A minibinder against a Fur family nickel uptake regulator

The target was a Fur family nickel uptake regulator from Actinokineospora, or possibly one domain of it.

Target sequence: MDTAHSLEDRRAHLRATLHERGMRMTPQRQLVLDALLVLEHATPEQVCAHVQRATPTVNITTIYRTLELLEGLALVRHTHLGHGAPTYSVHEHQHVHLVCHRCGHVVESPKAVMDQLCGTLRATHGFELDASHLALSGTCQTCSQETP

Starting binder, 94 residues: QDDDDDDDDESDAEFLLRIFRRLLSRLERLADEDDDDDDERRRRRRRFRDTRYRFFFYERNFEHFMRDEDISPDEKRELRRLFDRVKRALRRLR

Predicted starting complex, target first:
């Protein structure tokens, strides 16, 4: 259940990112990104096999072209995990969400602002904070200025 | 400026031709470089490895690309020529 909500939120974010770049979320781009969200790390062949379960006519050339485009937009990245073929994964935004509990305004802050906190939690508790969809509650500047 | 239509999409042939031309160009530059210090030699070795791995991505499926019905026979002949040239350049630089 939480995984399903996370998947929908991740799709919406990827769509917004494409739109900001002047690009559409075409059915082919969505199929490839959905495959990577499910598989987490996949070769082009694994992505193709996953997509073909729903759309058998998609060819491997289309998968390669789509991955190259998404990589150029920084929506996916590839890694080399040893001697096998390189794998792709979704390159998610490195942001945390700051939510005003008074007005509901949301600020997106670079995840780097959390680096010291992440380091402290690791050092003191051995805890790896997963900040992928972290939201921090507080009071925005506008609301703070209205009621000192 | 707010353009939702993606008019820059390449054909399958245009995509593959661009990829192999880029790989060949990188290998030709690597073949012509003189490496005068250790840092440059290390950077050159990394660039060669990256180019070889990128070619591997496409080599694994090259015969499937050549079965693509949207790629013309003339384009397939050019793709084969480029593919073979990249393979030869990689062997020379090994």
């Amino acid at each position: 259940m939480d995984t399903a909500h996370s998947l929908e939120d991740r799709r919406a974010h990827l769509r917004a990112t494409l739109h900001e770049r002047g690009m559409r979320m075409t059915p082919q781009r969505q199929l490839v990104l959905d495959a990577l969200l499910v598989l987490e790390h996949a070769t082009p062949e694994q992505v193709c096999a996953h997509v073909q379960r729903a759309t058998p006519t998609v060819n491997i050339t289309t998968i390669y072209r789509t991955l190259e485009l998404l990589e150029g937009l920084a929506l996916v990245r590839h890694t080399h995990l040893g001697h096998g073929a390189p794998t792709y994964s979704v390159h998610e935004h490195q942001h945390v969400h700051l939510v005003c509990h008074r007005c509901g305004h949301v600020v997106e802050s670079p995840k780097a602002v959390m680096d010291q906190l992440c380091g402290t939690l690791r050092a003191t508790h051995g805890f790896e904070l997963d900040a992928s969809h972290l939201a921090l509650s507080g009071t925005c500047q506008t609301c703070s200025q209205e009621t000192p | 400026q707010d353009d939702d239509d993606d008019d820059d999409d390449e054909s399958d042939a245009e995509f593959l031709l661009r990829i192999f031309r880029r790989l060949l160009s990188r290998l030709e530059r690597l073949a012509d470089e003189d490496d005068d210090d250790d840092d440059e030699r290390r950077r050159r070795r990394r660039r060669f490895r990256d180019t070889r791995y990128r070619f591997f991505f496409y080599e694994r499926n090259f015969e499937h690309f050549m079965r693509d019905e949207d790629i013309s026979p003339d384009e397939k002949r050019e793709l084969r020529r480029l593919f073979d040239r990249v393979k030869r350049a990689l062997r020379r630089l090994r």

The site centred on a target helix bearing I60, T61, Y64, R65 and E68, with M23, R29, E45, P86 and Y88 around it. The binder faced it with two helices and an acidic N-terminal tail. All structures and changes in binding were computed, and none was checked by experiment. Mutations always refer to the binder.

The first step was F65N, replacing a second-helix ring that lay against target I60, T61 and Y64. This form was predicted to grip far less tightly than the start. No reliable bound arrangement emerged, probably because a small polar amide could not cover that largely nonpolar patch.

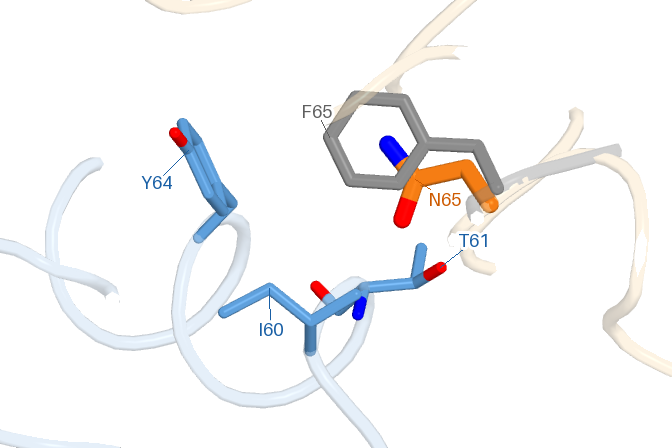
F65N beside target I60, T61 and Y64, with the old side chain gray, the new one orange and target residues blue. These views use one predicted model apiece and draw its polar contacts as dashes; the text counts only contacts that most of the models share.

Next came D6Q/R42L. Binder D6 had formed a salt bridge with target R29, while R42 had no lasting partner. The variant was predicted to bind more avidly than the start, and was kept. Q6 only grazed target R24, L42 made no contact, and binder D7 settled against target M23. The tail may have found a better fit, though neither mutation was tested alone.

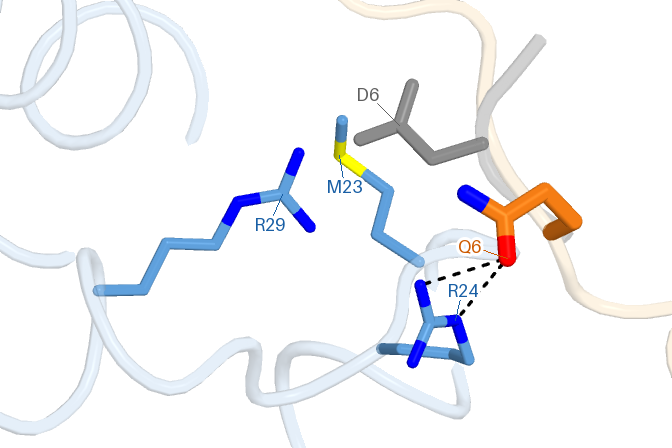
D6Q with target M23, R24 and R29.

F15G/Y58L/D68N changed a ring resting on target Y64, R65 and E68, another touching Y64 and E68, and an aspartate hydrogen-bonded to N59 and T61. The prediction made it a heavy loser for binding. The binder had no dependable placement. Removing two aromatic rings, and putting flexible glycine in a helix, plausibly undermined the interface.

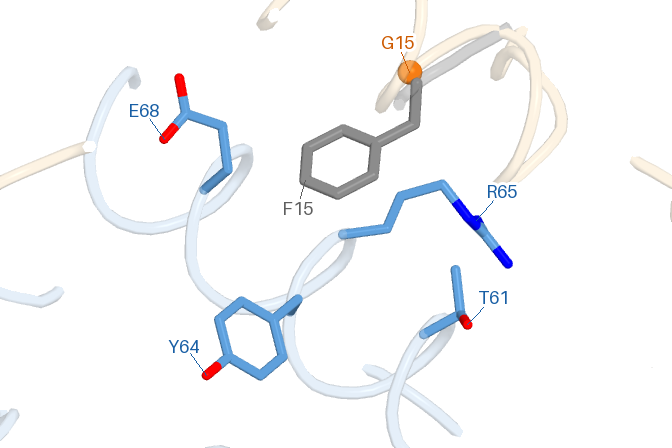
F15G with target T61, Y64, R65 and E68.

D9N/E69P/D84R altered three binder residues without steady target contacts. The computed verdict was an equivalent binder, and it was set aside. P69 brushed target N59 and binder D7 left M23, but the mutated positions remained peripheral.

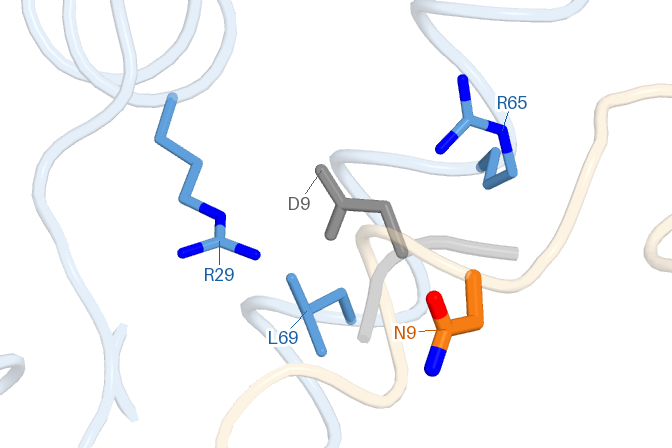
D9N with target R29, R65 and L69.

In D5T/D7T/F65L, binder D5 had skimmed target G22 and R24, D7 had engaged M23 and R29, and F65 had covered I60, T61 and Y64. With these mutations, the binder was expected to grip far worse. T5 had no partner, T7 just reached target L69, and L65 only grazed T61. Binder N61 also lost target E45 and I60. Leucine may have been too small, although the tail changes could have contributed.

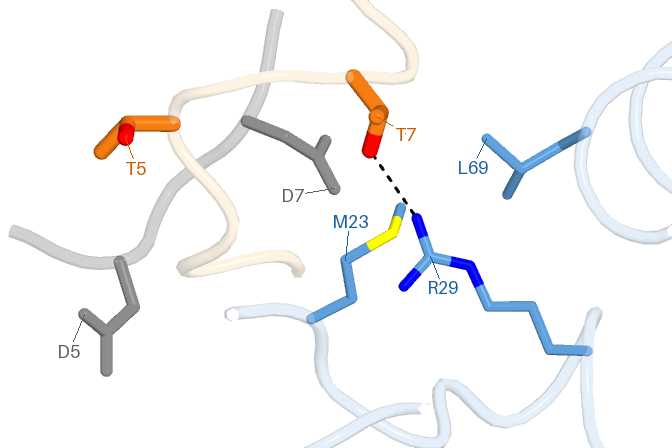
D7T and D5T with target M23, R29 and L69.

D7H/D8E/H64R again replaced binder D7, partner of target M23 and R29, along with the unengaged D8 and a histidine grazing I60. Predicted affinity rose, and this became the best design so far. H7 made no steady contact, but E8 formed salt bridges with target R24 and R29, and R64 lay against I60. The longer side chains at 8 and 64 may have reached their partners more easily.

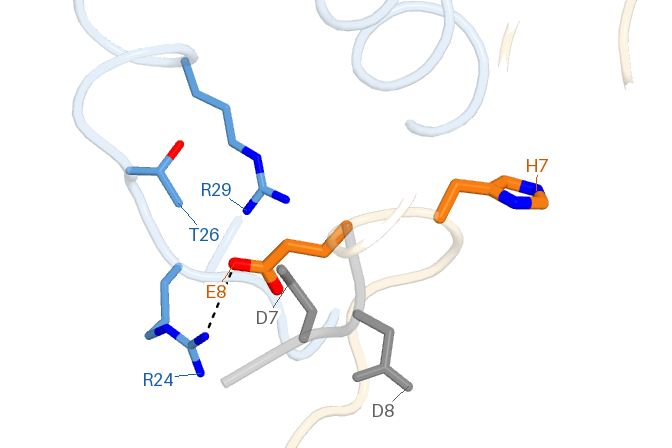
D7H and D8E with target R24, T26 and R29.

F57M/F65Y changed two rings, binder F57 against target P44, Y64, P86 and Y88, and F65 against I60, T61 and Y64. This form was predicted to grip far less tightly. M57 lost only P86, whereas Y65 retained only T61, and binder N61 and R64 also lost packing. The added hydroxyl may have displaced the ring at 65, though the mutations were not separated.

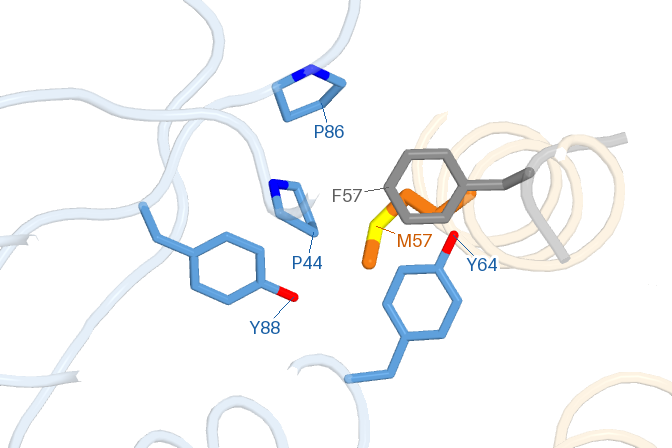
F57M with target P44, Y64, P86 and Y88.

L16M replaced a first-helix leucine resting on target T61. The variant was expected to bind far less avidly than the best design so far. M16 left T61 and barely reached Y64. Despite new binder contacts with target R65 and E68, the E8 bridge to R29 and some N61 packing disappeared. Branched leucine probably seated the helices better than flexible methionine.

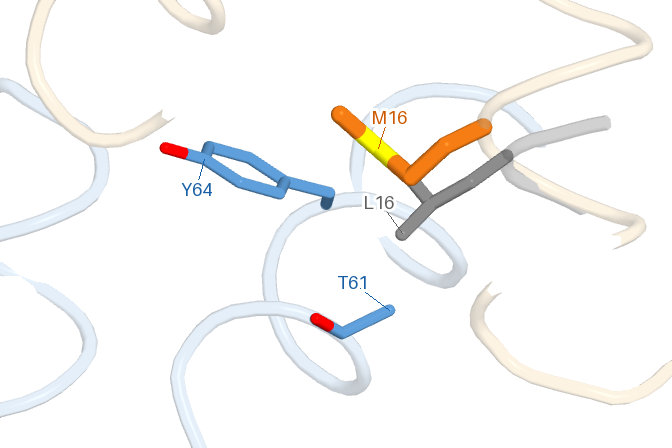
L16M with target T61 and Y64.

F57N exchanged the ring lying among target P44, Y64, P86 and Y88 for an amide. The prediction made it a winner, and it was carried forward. N57 kept the backbone hydrogen bond involving Y64 and the contact with P86, and added a hydrogen bond to Y88, while binder I19 met target E68. A well-placed polar group apparently served better here than bulk.

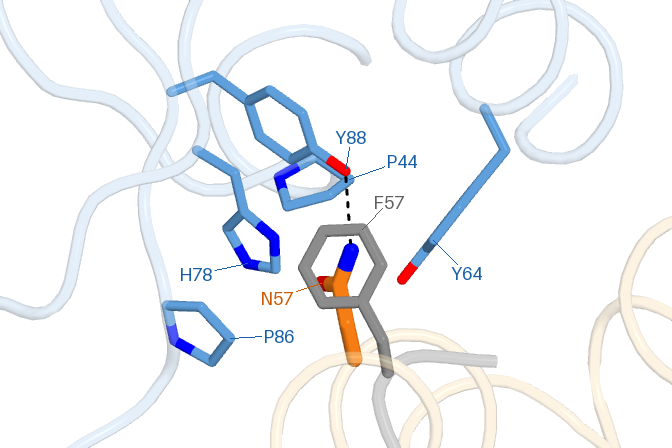
F57N with target P44, Y64, H78, P86 and Y88.

R18Y/R60I removed one arginine that grazed target E68 and another that paired with E45 and lay on A85. The predicted verdict was an equivalent binder, which was not adopted. Y18 had no steady partner and I60 of the binder only brushed target Y64 and A85. The salt bridge to E45 thus seemed dispensable, perhaps because it competed with water.

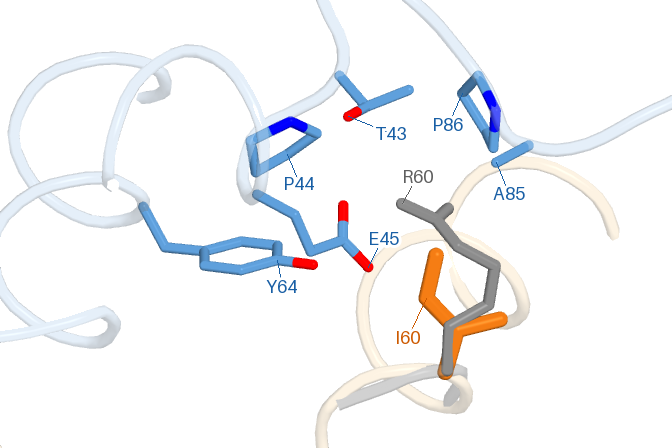
R60I with target P44, E45, Y64 and A85.

In Q6I/R54W/D68N, binder Q6 had been unengaged, R54 had bridged to target E68 and E71, and D68 had hydrogen-bonded to T61. With these mutations, the modelled binder gripped better, and all three were kept. I6 nestled against target M23, G72 and L73, and N68 bonded to both N59 and T61. W54 made no steady contact, and several links to target E68 vanished. Nonpolar packing by the tail and the amide's bonds may together have outweighed those losses.

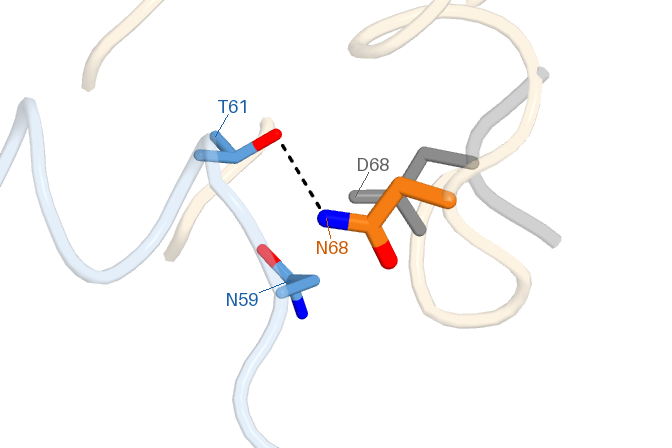
D68N with target N59 and T61.

S11T/Y53Q/D74E involved a serine grazing target R65, a tyrosine grazing H80 and an aspartate with no partner. Computed affinity stayed about where it was, so the best design so far stood. The replacements made the same faint contacts or none, as suited marginal positions.

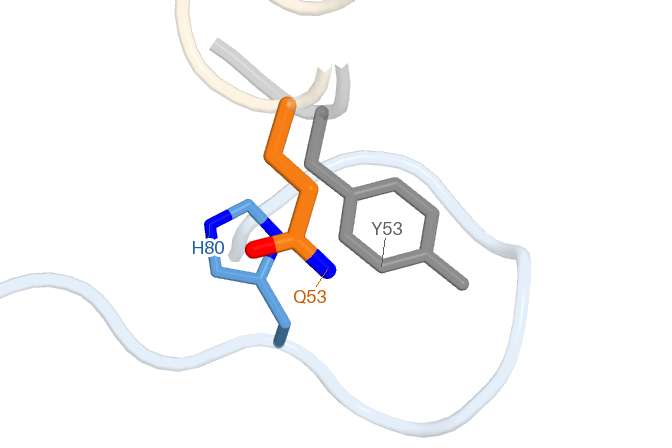
Y53Q with target H80.

Y53Q was then tried alone, changing only the ring that skimmed target H80. This form was predicted to grip about as tightly, and was not retained. Q53 lay more closely against H80, but that edge contact apparently added little.

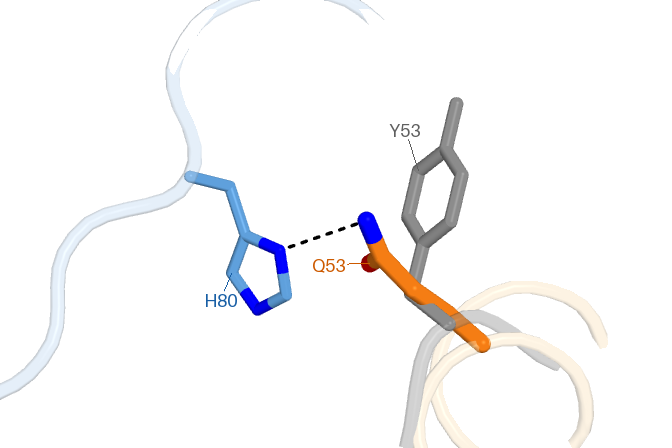
Y53Q alone with target H80.

R43E/R60K/F65W changed the unengaged binder R43, the arginine at target E45 and A85, and the ring on I60, T61 and Y64. The variant was expected to bind far less avidly than the best design so far. No credible complex was obtained. Since position 60 had tolerated isoleucine, the bulky tryptophan was the chief suspect, though the charge reversal at 43 could not be excluded.

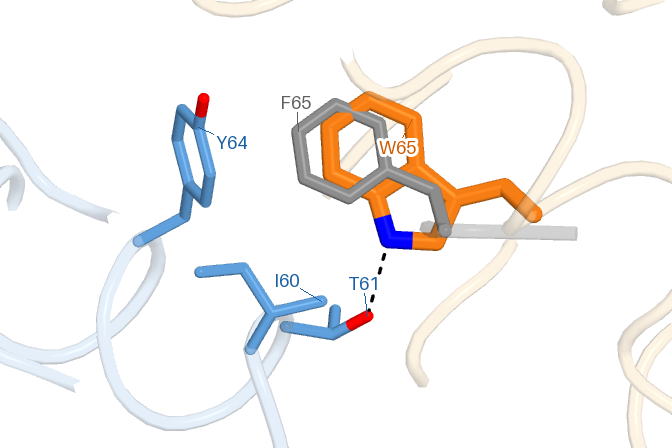
F65W with target I60, T61 and Y64.

N61I replaced an amide that hydrogen-bonded to target E45 and Y64 and lay against both, as well as I60. The prediction made it a loser for binding. Isoleucine kept the packing but neither hydrogen bond, which probably left those polar target groups poorly satisfied.

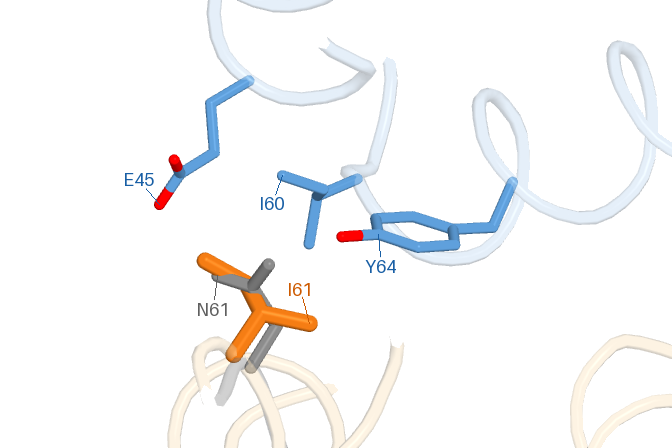
N61I with target E45, I60 and Y64.

D12P/F65Y/N68T replaced an aspartate engaging target T61, T62 and R65, the ring on I60, T61 and Y64, and the amide bonded to N59 and T61. The computed verdict was a severely impaired binder. It found no trustworthy placement. Proline could not form the salt bridge to R65 and tyrosine had appeared in an earlier loss, but the blame could not be divided.

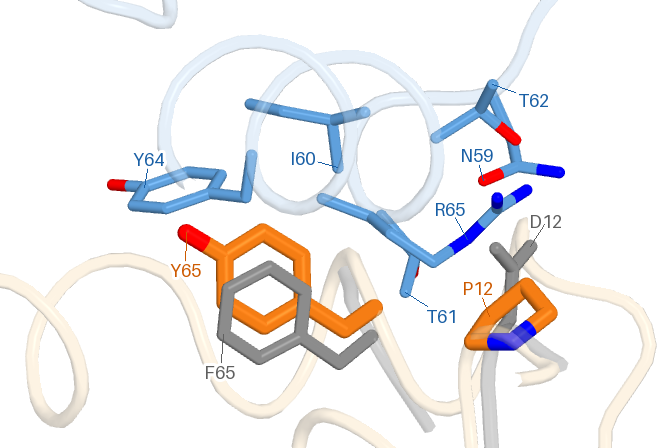
F65Y and D12P with target N59, I60, T61, T62, Y64 and R65.

The best design overall was the one reached with Q6I/R54W/D68N. It differed from the start by D6I/D7H/D8E/R42L/R54W/F57N/H64R/D68N and was predicted to bind far better, with a confidently modelled interface.

Final sequence: QDDDDIHEDESDAEFLLRIFRRLLSRLERLADEDDDDDDERLRRRRRFRDTRYWFFNYERNFERFMRNEDISPDEKRELRRLFDRVKRALRRLR

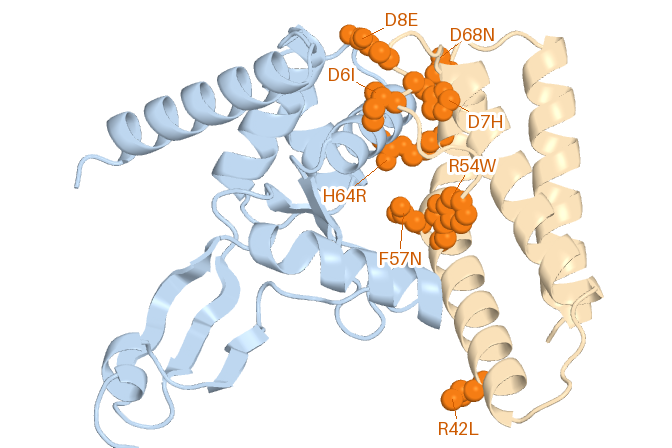
The final complex, with the target pale blue, the binder pale orange and side chains that differ from the start as orange spheres.

The predictions favored a nonpolar core over target I60, T61 and Y64, built from binder F65 and L16 and probably supported by F15 and Y58. Around it they favored amides, at 61 for target E45 and Y64 and at 57 for Y88. On less direct evidence, they also favored an amide at 68 for target N59 and T61, acids at 8 and 12 for R29 and R65, arginine at 64 against I60, and isoleucine at 6 against M23, G72 and L73. Binder positions 18, 53 and 60 appeared forgiving. The changes to avoid were methionine at 16, isoleucine in place of the amide at 61, and replacement of F65, since every variant lacking that phenylalanine was predicted to bind far worse.